The target is a bacterial DNA-binding transcriptional regulator of the ArsR family, and the sequence used may be just one domain of it.

Target sequence: MPELLPQPTREEIDLSVVFSTLSDPLRRTAIAFLATLPDYEERNCVSFGFPVAKASLTHHFKILREAGLISQIDYGNRRASSLRRDDIEARFPGLLAMLTDELNREGGIEKAVNSAGKR

Starting nanobody: EVQLVESGGGLVQTGDSLRLSCAASGSGLNIEGAAWFRQAPGKQRELVARVDYEGRTYYADFAKVRFTISRDTAKQTVYLQMSSLRPEDTAVYYCAVRHLGIPYWGQGTQVTVSS

Modelled complex:
Amino acid sequence: MPELLPQPTREEIDLSVVFSTLSDPLRRTAIAFLATLPDYEERNCVSFGFPVAKASLTHHFKILREAGLISQIDYGNRRASSLRRDDIEARFPGLLAMLTDELNREGGIEKAVNSAGKR
Amino acid sequence: EVQLVESGGGLVQTGDSLRLSCAASGSGLNIEGAAWFRQAPGKQRELVARVDYEGRTYYADFAKVRFTISRDTAKQTVYLQMSSLRPEDTAVYYCAVRHLGIPYWGQGTQVTVSS
Repeated sequence: MPELLPQPTREEIDLSVVFSTLSDPLRRTAIAFLATLPDYEERNCVSFGFPVAKASLTHHFKILREAGLISQIDYGNRRASSLRRDDIEARFPGLLAMLTDELNREGGIEKAVNSAGKR
Repeated sequence: EVQLVESGGGLVQTGDSLRLSCAASGSGLNIEGAAWFRQAPGKQRELVARVDYEGRTYYADFAKVRFTISRDTAKQTVYLQMSSLRPEDTAVYYCAVRHLGIPYWGQGTQVTVSS
């Protein structure tokens, strides 16, 4: 049975936490990429192609979830992440558009993933 | 467990209207948001409209004037009212809902708009 991992409510999403979370290029790139997908689309953390260890990805995605930017669902044999688009648009109108514009200015998803994942 | 049944599709002419319905069933339903998507042959699935838990709506540019998403929480049903249909609107239309944060998808209903 699928299980939604703990996350803040829309009202609990905190601006300072969101800014701190998005200051990291990997996390910012992940959100911008998810924003380009059709609504309700899910991805596992490895599918983004970030050139970092899986444990590091798991940690980054936990931070994204605890900030309220993604939902994560445990399907038992896999974990999937999806953008909390409606909550983000309600709390921070225009934020997702700004992030996707910056992704495009940086040369698109492949370039951003390769540079954001490097330490 | 949530099951979605879409209905209301079919063959219509340019300029016609259609109302698509998406009836949700399942134990302990708590639908937090809903959306309609469409997919034409050879194209990627695209958002048509969505509504969140608080009733806020968003429409794709092609849908903003001609389509309206709504829901009836008492009936656990989501609607897409489509007006001034054009051949470019021909596609399979899919309903999606979130229940307790988990997305569920319908099987799709075909809409075909002839000249």

The site spanned a loop carrying Asp39 and Tyr40, strands including Ile73 and Ser82, the N-terminal stretch around Leu4, and helical residues such as Arg10 and Asp86. Both chains are numbered sequentially, not by an antibody scheme. All structures and outcomes here are predictions, with no binding measurements behind them.

The starting nanobody surrounded the target's Tyr40 with CDR1, CDR3 and framework residues, while CDR2 faced charged side chains. It was the first incumbent, the design to which each round's edits were applied and against which they were judged.

## Round 1: positions 35 and 50

Ala35→Ile + Arg50→Asp ranked worse, and the variant could not be placed reliably. In CDR1, Ala35 had rested against the target's Tyr40; in CDR2, Arg50 had formed salt bridges with its Asp39 and Asp86. Charge repulsion or crowding of the tyrosine could have been responsible.

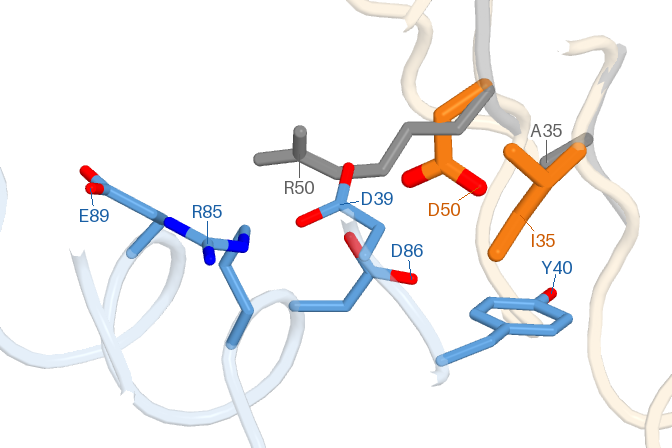
Arg50→Asp + Ala35→Ile overlaid on the earlier pose near target Asp39, Tyr40 and Asp86, with old side chains gray, new ones orange and target residues blue. In every panel, a dashed line is a polar contact in that particular model; the text follows the consensus of the predictions, so the two can differ.

## Round 2: positions 50 and 52

Arg50→Gly + Asp52→Asn also ranked worse, with no dependable pose. The pair removed the charges behind Arg50's salt bridges and the one from CDR2's Asp52 to the target's Arg10. Their separate costs were unknown.

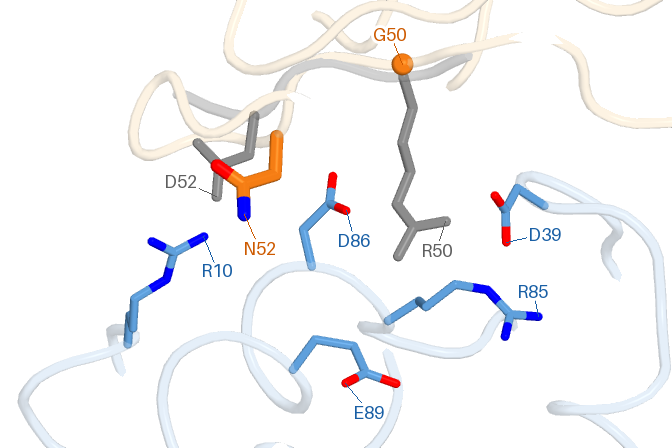
Arg50→Gly + Asp52→Asn overlaid on the earlier pose near target Arg10, Asp39 and Asp86.

## Round 3: positions 53 and 100

Tyr53→Arg + Leu100→Arg ranked better and became the incumbent. The contacts did not explain why. In CDR2, Arg53 lay near the target's similarly charged Arg10, where tyrosine had made no consistent contact. In CDR3, Arg100 only grazed the target's Leu4, as leucine had.

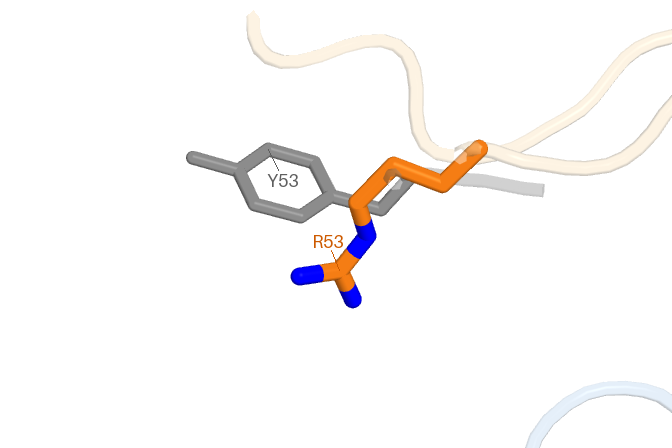
Tyr53→Arg, with no target residue near enough to draw.

## Round 4: positions 54 and 98

With Glu54→Tyr + Arg98→Lys, the design ranked worse. CDR2's Glu54 had formed a salt bridge with the target's Arg10, which tyrosine merely brushed. CDR3's Lys98 still lay against the target's Tyr40, making the lost charge pair the likelier cause.

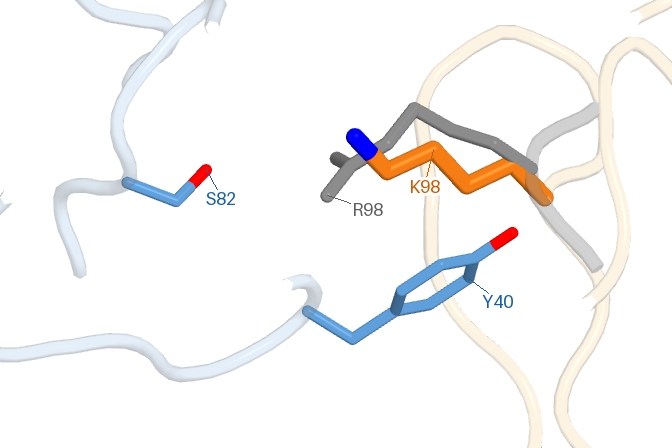
Arg98→Lys beside target Tyr40 and Ser82.

## Round 5: positions 33 and 102

Gly33→Gln + Ile102→Thr ranked worse and left the pose uncertain. CDR1's Gly33 had made a backbone hydrogen bond to the target's Tyr40, and CDR3's Ile102 had touched its Pro2, Leu4 and Ile73. Added bulk at the first position or polarity at the second may have hurt.

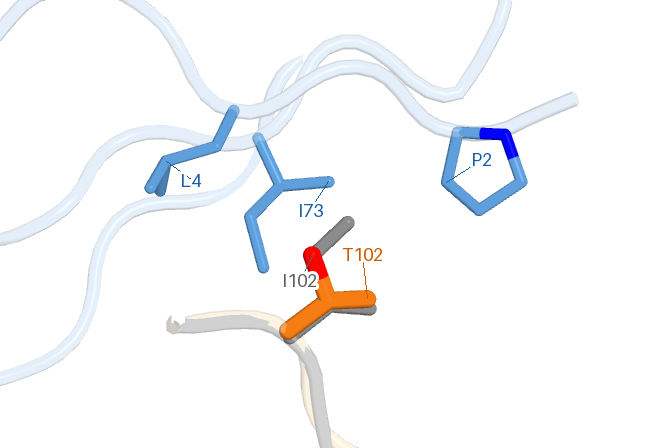
Ile102→Thr overlaid on the earlier pose near target Pro2, Leu4 and Ile73.

## Round 6: position 33

On its own, Gly33→Thr ranked worse, again without a reliable pose. Glycine may have provided the room or backbone shape needed for its hydrogen bond to the target's Tyr40.

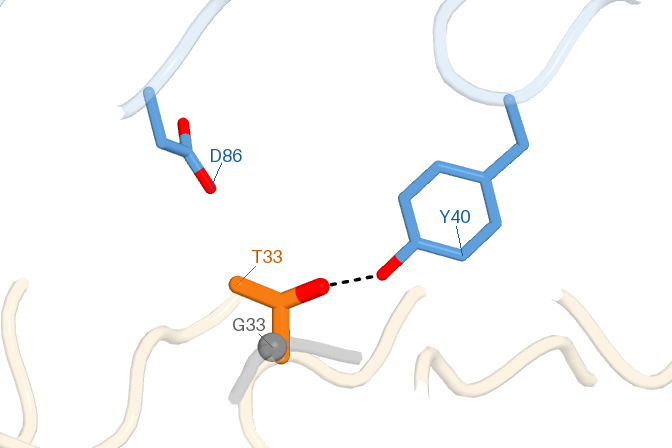
Gly33→Thr beside target Tyr40 and Asp86.

## Round 7: position 50

Arg50→Tyr ranked far worse, and no trustworthy pose emerged. Tyrosine could not replace the salt bridges to the target's Asp39 and Asp86, which suggested that this binding arrangement relied on the arginine.

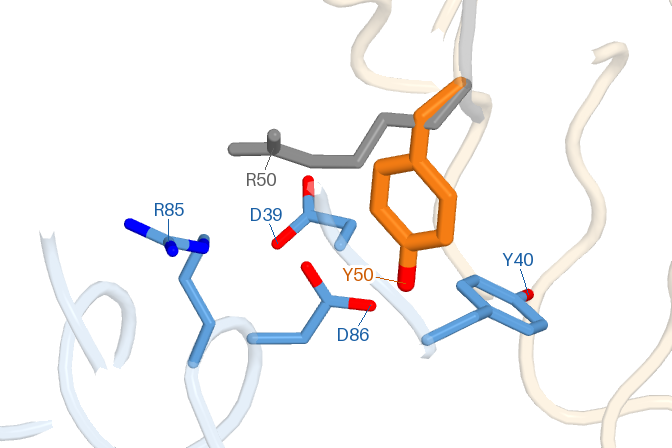
Arg50→Tyr overlaid on the earlier pose near target Asp39, Tyr40, Arg85 and Asp86.

## Round 8: position 52

Asp52→Thr ranked better and was carried forward. In the incumbent, Asp52 no longer paired with the target's Arg10 and sat against its Asp86, one negative charge beside another. Neutral threonine kept that contact, probably while relieving the repulsion.

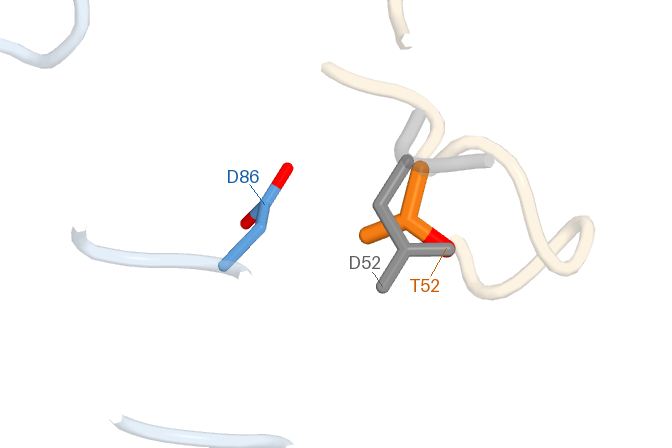
Asp52→Thr beside target Asp86.

## Round 9: positions 32 and 100

Glu32→Gln + Arg100→Gly left the ranking about level and was not adopted. Neither residue at CDR1 position 32 engaged the target consistently, and glycine skimmed its Leu4 as arginine had. Both side chains appeared dispensable in this pose.

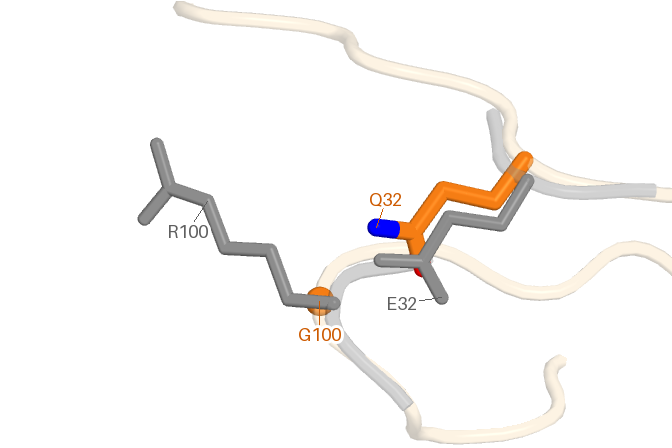
Arg100→Gly + Glu32→Gln, with no target residue near enough to draw.

## Round 10: positions 35 and 50

Ala35→Trp + Arg50→Tyr ranked about the same, so the incumbent stayed. The nanobody took a different pose: position 35 moved from the target's Tyr40 to its Leu4, and Tyr50 met Tyr40 in place of arginine's salt bridges. Aromatic packing in another orientation may have compensated for the loss that proved costly in round 7.

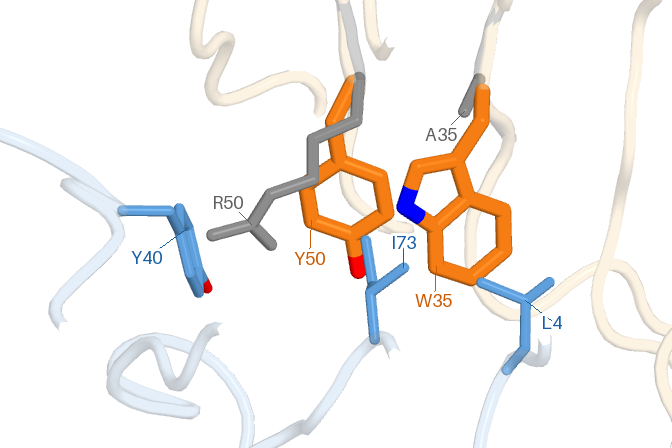
Arg50→Tyr + Ala35→Trp near target Leu4, Tyr40 and Ile73, with the old binder overlaid on the new pose.

## Round 11: position 102

The single edit Ile102→Phe ranked far worse. The ring kept isoleucine's contacts with the target's Pro2 and Ile73 and added Glu3 and Leu4. Those contacts did not account for the drop, though the larger side chain may have fitted poorly in this pose.

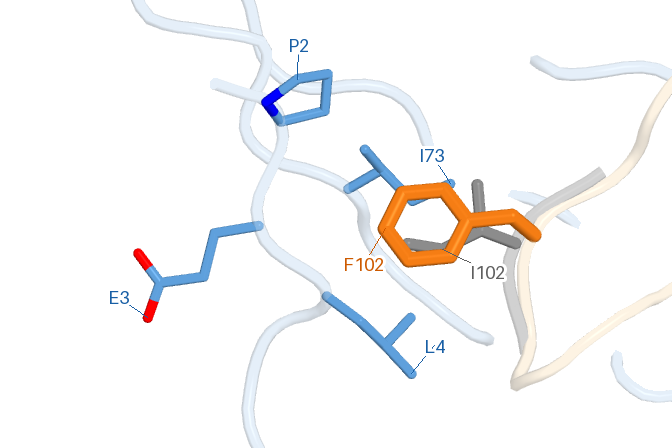
Ile102→Phe among target Pro2, Glu3, Leu4 and Ile73.

## Round 12: positions 34 and 54

Ala34→Trp + Glu54→Gln ranked far worse. CDR1 position 34 retained its backbone hydrogen bond to the target's Tyr40, but Gln54 lost the salt bridge to Arg10, and the binder's Thr52 left the target's Asp86. As in round 4, losing the acid may have mattered, although tryptophan's bulk could also have contributed.

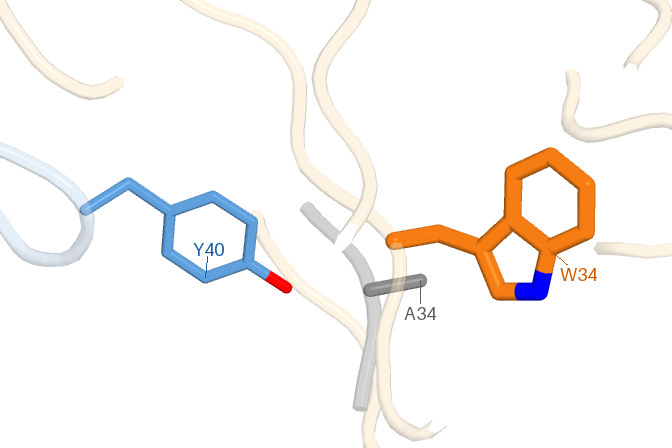
Ala34→Trp beside target Tyr40.

## Round 13: positions 97 and 98

After Val97→Ala + Arg98→Ile in CDR3, the design ranked far worse and its placement was unreliable. Val97 had been marginal to the interface, whereas Arg98 had lain against the target's Tyr40. A short, branched isoleucine may have covered the ring poorly, or the smaller alanine may have unsettled the loop.

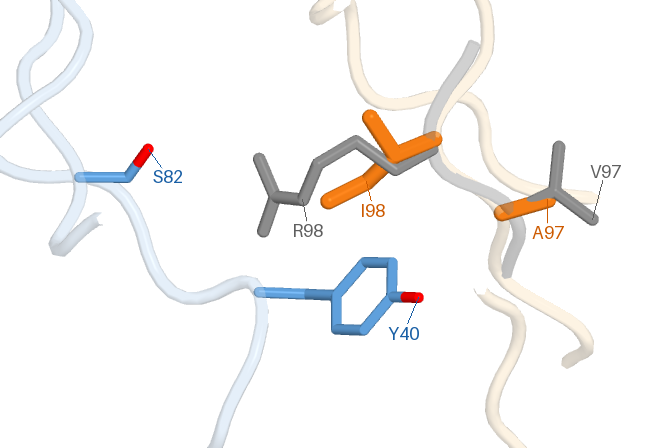
Arg98→Ile + Val97→Ala overlaid on the earlier pose near target Tyr40 and Ser82.

## Round 14: positions 33 and 34

Gly33→Phe + Ala34→Arg ranked far worse and yielded no credible pose. Both original residues had hydrogen-bonded to the target's Tyr40 through their backbones. Large side chains plausibly obstructed that close approach.

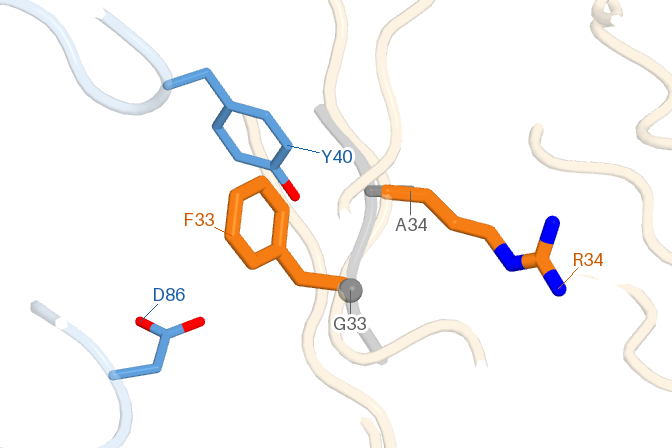
Gly33→Phe + Ala34→Arg overlaid on the earlier pose near target Tyr40 and Asp86.

## Round 15: positions 54 and 56

Glu54→Asp + Arg56→Ile ranked better, giving a new incumbent. The shorter acid preserved the salt bridge to the target's Arg10, while CDR2 position 56 had no lasting contact before or after. The binder's Pro103 traded the target's Glu42 for Tyr40. Neither edit could be credited separately.

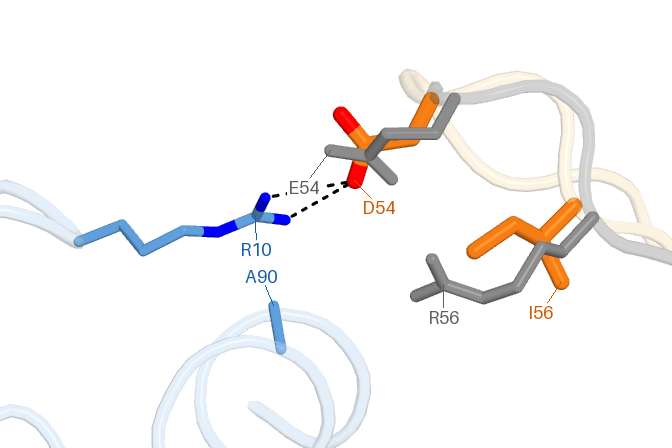
Glu54→Asp + Arg56→Ile near target Arg10 and Ala90.

## Round 16: positions 58 and 102

Tyr58→Thr + Ile102→Phe ranked better, and both edits were kept. In CDR2, Thr58 gave up tyrosine's faint contact with the target's Asp86. The pose shifted, and Phe102 left the target's Pro2 to settle against its Leu4, Glu42, Ser71, Ile73, Ala80, Ser81 and Ser82. The binder's Arg53 gained packing against the target's Arg10 and a backbone hydrogen bond to Asp86.

Phenylalanine had fared very differently in round 11. Thr58, the edits from round 15, or both may have allowed the shift that accommodated its ring.

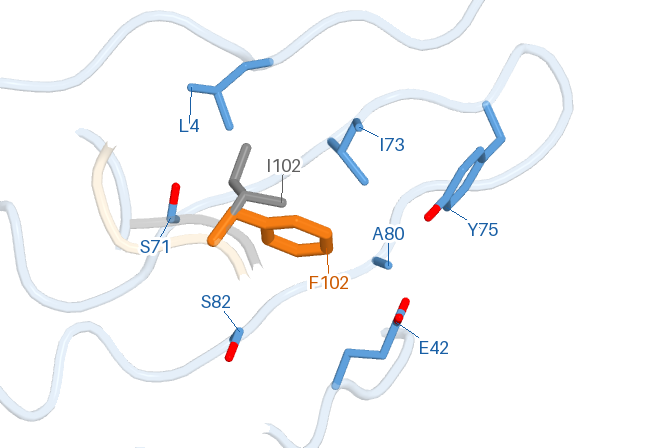
Ile102→Phe near target Leu4, Glu42, Ser71, Ile73 and Ser82, with the old binder overlaid on the new pose.

## Round 17: positions 101 and 102

Gly101→Asn + Phe102→Tyr in CDR3 ranked worse. Asn101 engaged the target's Gln7, Arg84 and Ser71 where glycine had made only glancing contacts. Tyr102 hydrogen-bonded to its Glu42 but lost Ala80 and Ser81. Hydrogen bonds from the binder's Arg53 to the target's Asp86 and from Arg98 to Leu83 also disappeared, perhaps outweighing the new polar contacts.

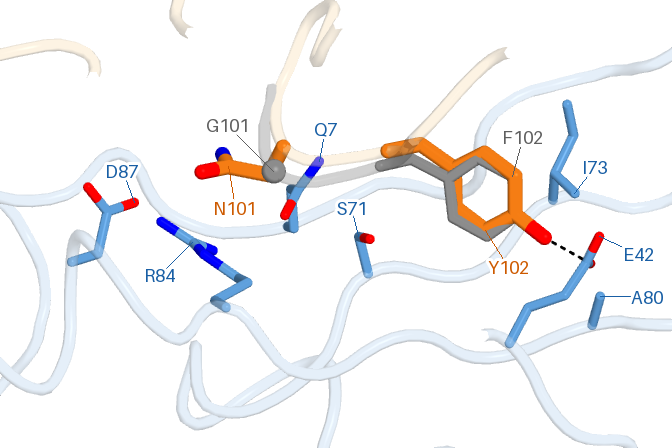
Phe102→Tyr + Gly101→Asn near target Gln7, Glu42, Ser71, Ile73 and Arg84.

## Round 18: positions 98 and 100

Arg98→Ile + Arg100→Asn ranked far worse, with no dependable placement. By then, Arg98 lay against the target's Tyr40, formed a salt bridge with Asp39 and hydrogen-bonded to the Leu83 backbone. Arg100 touched the target's Leu4 and made backbone hydrogen bonds to Gln7 and Ser71. Isoleucine could supply neither of Arg98's polar interactions, a plausible cause, though it was never tested alone.

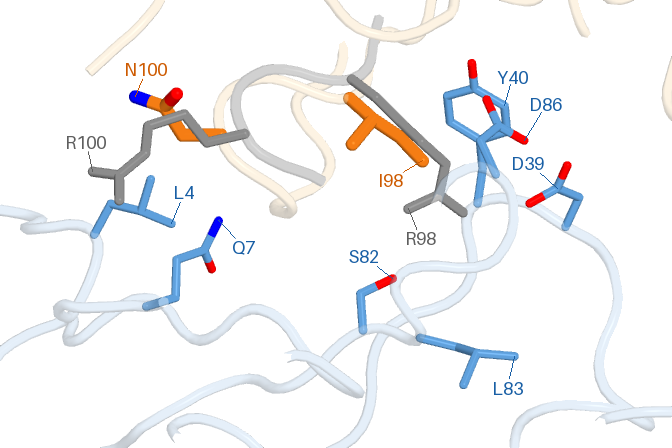
Arg98→Ile + Arg100→Asn overlaid on the earlier pose near target Leu4, Gln7, Asp39, Tyr40 and Leu83.

## Round 19: positions 33 and 104

Gly33→Asp + Tyr104→Ile ranked far worse and left the pose unresolved. CDR3's Tyr104 had only brushed the target's Leu4 and Ile73. Suspicion therefore fell mainly on the loss of Gly33 beside the target's Tyr40, consistent with round 6.

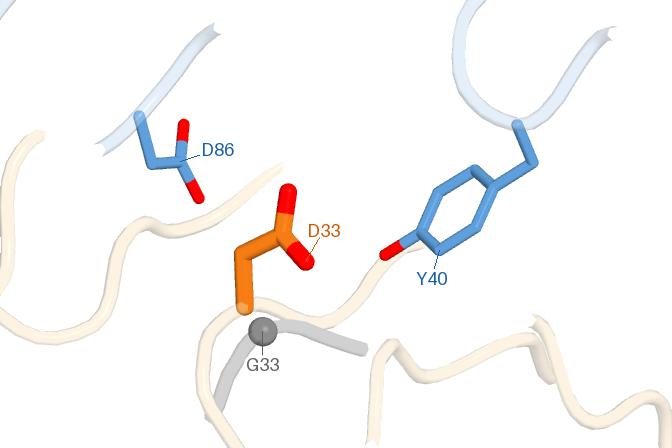
Gly33→Asp beside target Tyr40 and Asp86.

## The resulting design

The best design came from round 16. It ranked far better than the start and had a confidently predicted interface, carrying Asp52→Thr + Tyr53→Arg + Glu54→Asp + Arg56→Ile + Tyr58→Thr + Leu100→Arg + Ile102→Phe.

Final nanobody: EVQLVESGGGLVQTGDSLRLSCAASGSGLNIEGAAWFRQAPGKQRELVARVTRDGITTYADFAKVRFTISRDTAKQTVYLQMSSLRPEDTAVYYCAVRHRGFPYWGQGTQVTVSS

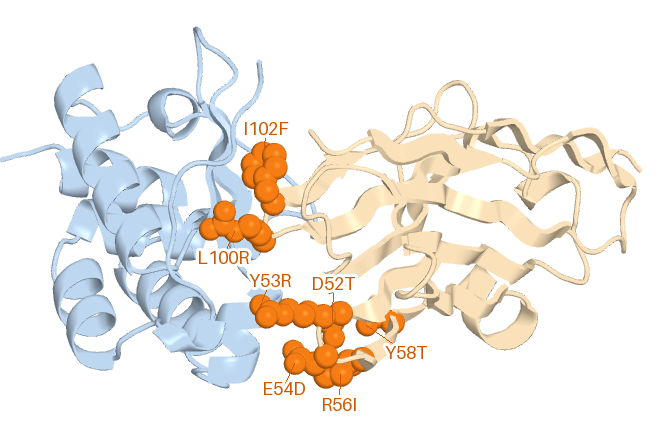
The whole final complex, with the target pale blue, the binder pale orange and side chains that differ from the start as orange spheres.

## What this target wants

The predictions favored enclosing the target's Tyr40, with backbone hydrogen bonds from the binder's Gly33 and Ala34 and packing from Ala35, Phe37, Ala96, Arg98, Pro103 and Trp105. Small residues appeared to suit positions 33 and 34; every variant that replaced either ranked lower.

They also favored matched charges: binder arginines at 50 and 98 for the target's Asp39, an acid at 54 for its Arg10, and neutral threonine at 52 beside its Asp86. In the final pose, the binder's Arg53 paired with the target's Asp87, and Arg100 contributed backbone hydrogen bonds. Phenylalanine at 102 suited the target's strand surface around Ile73, but only in the shifted pose.

The changes to avoid, on these predictions, were adding a side chain at binder position 33, restoring the acid at 52, removing the charge at 54 or 98, and replacing Arg50 without another way to dock. Extra contacts alone did not assure a better predicted binder.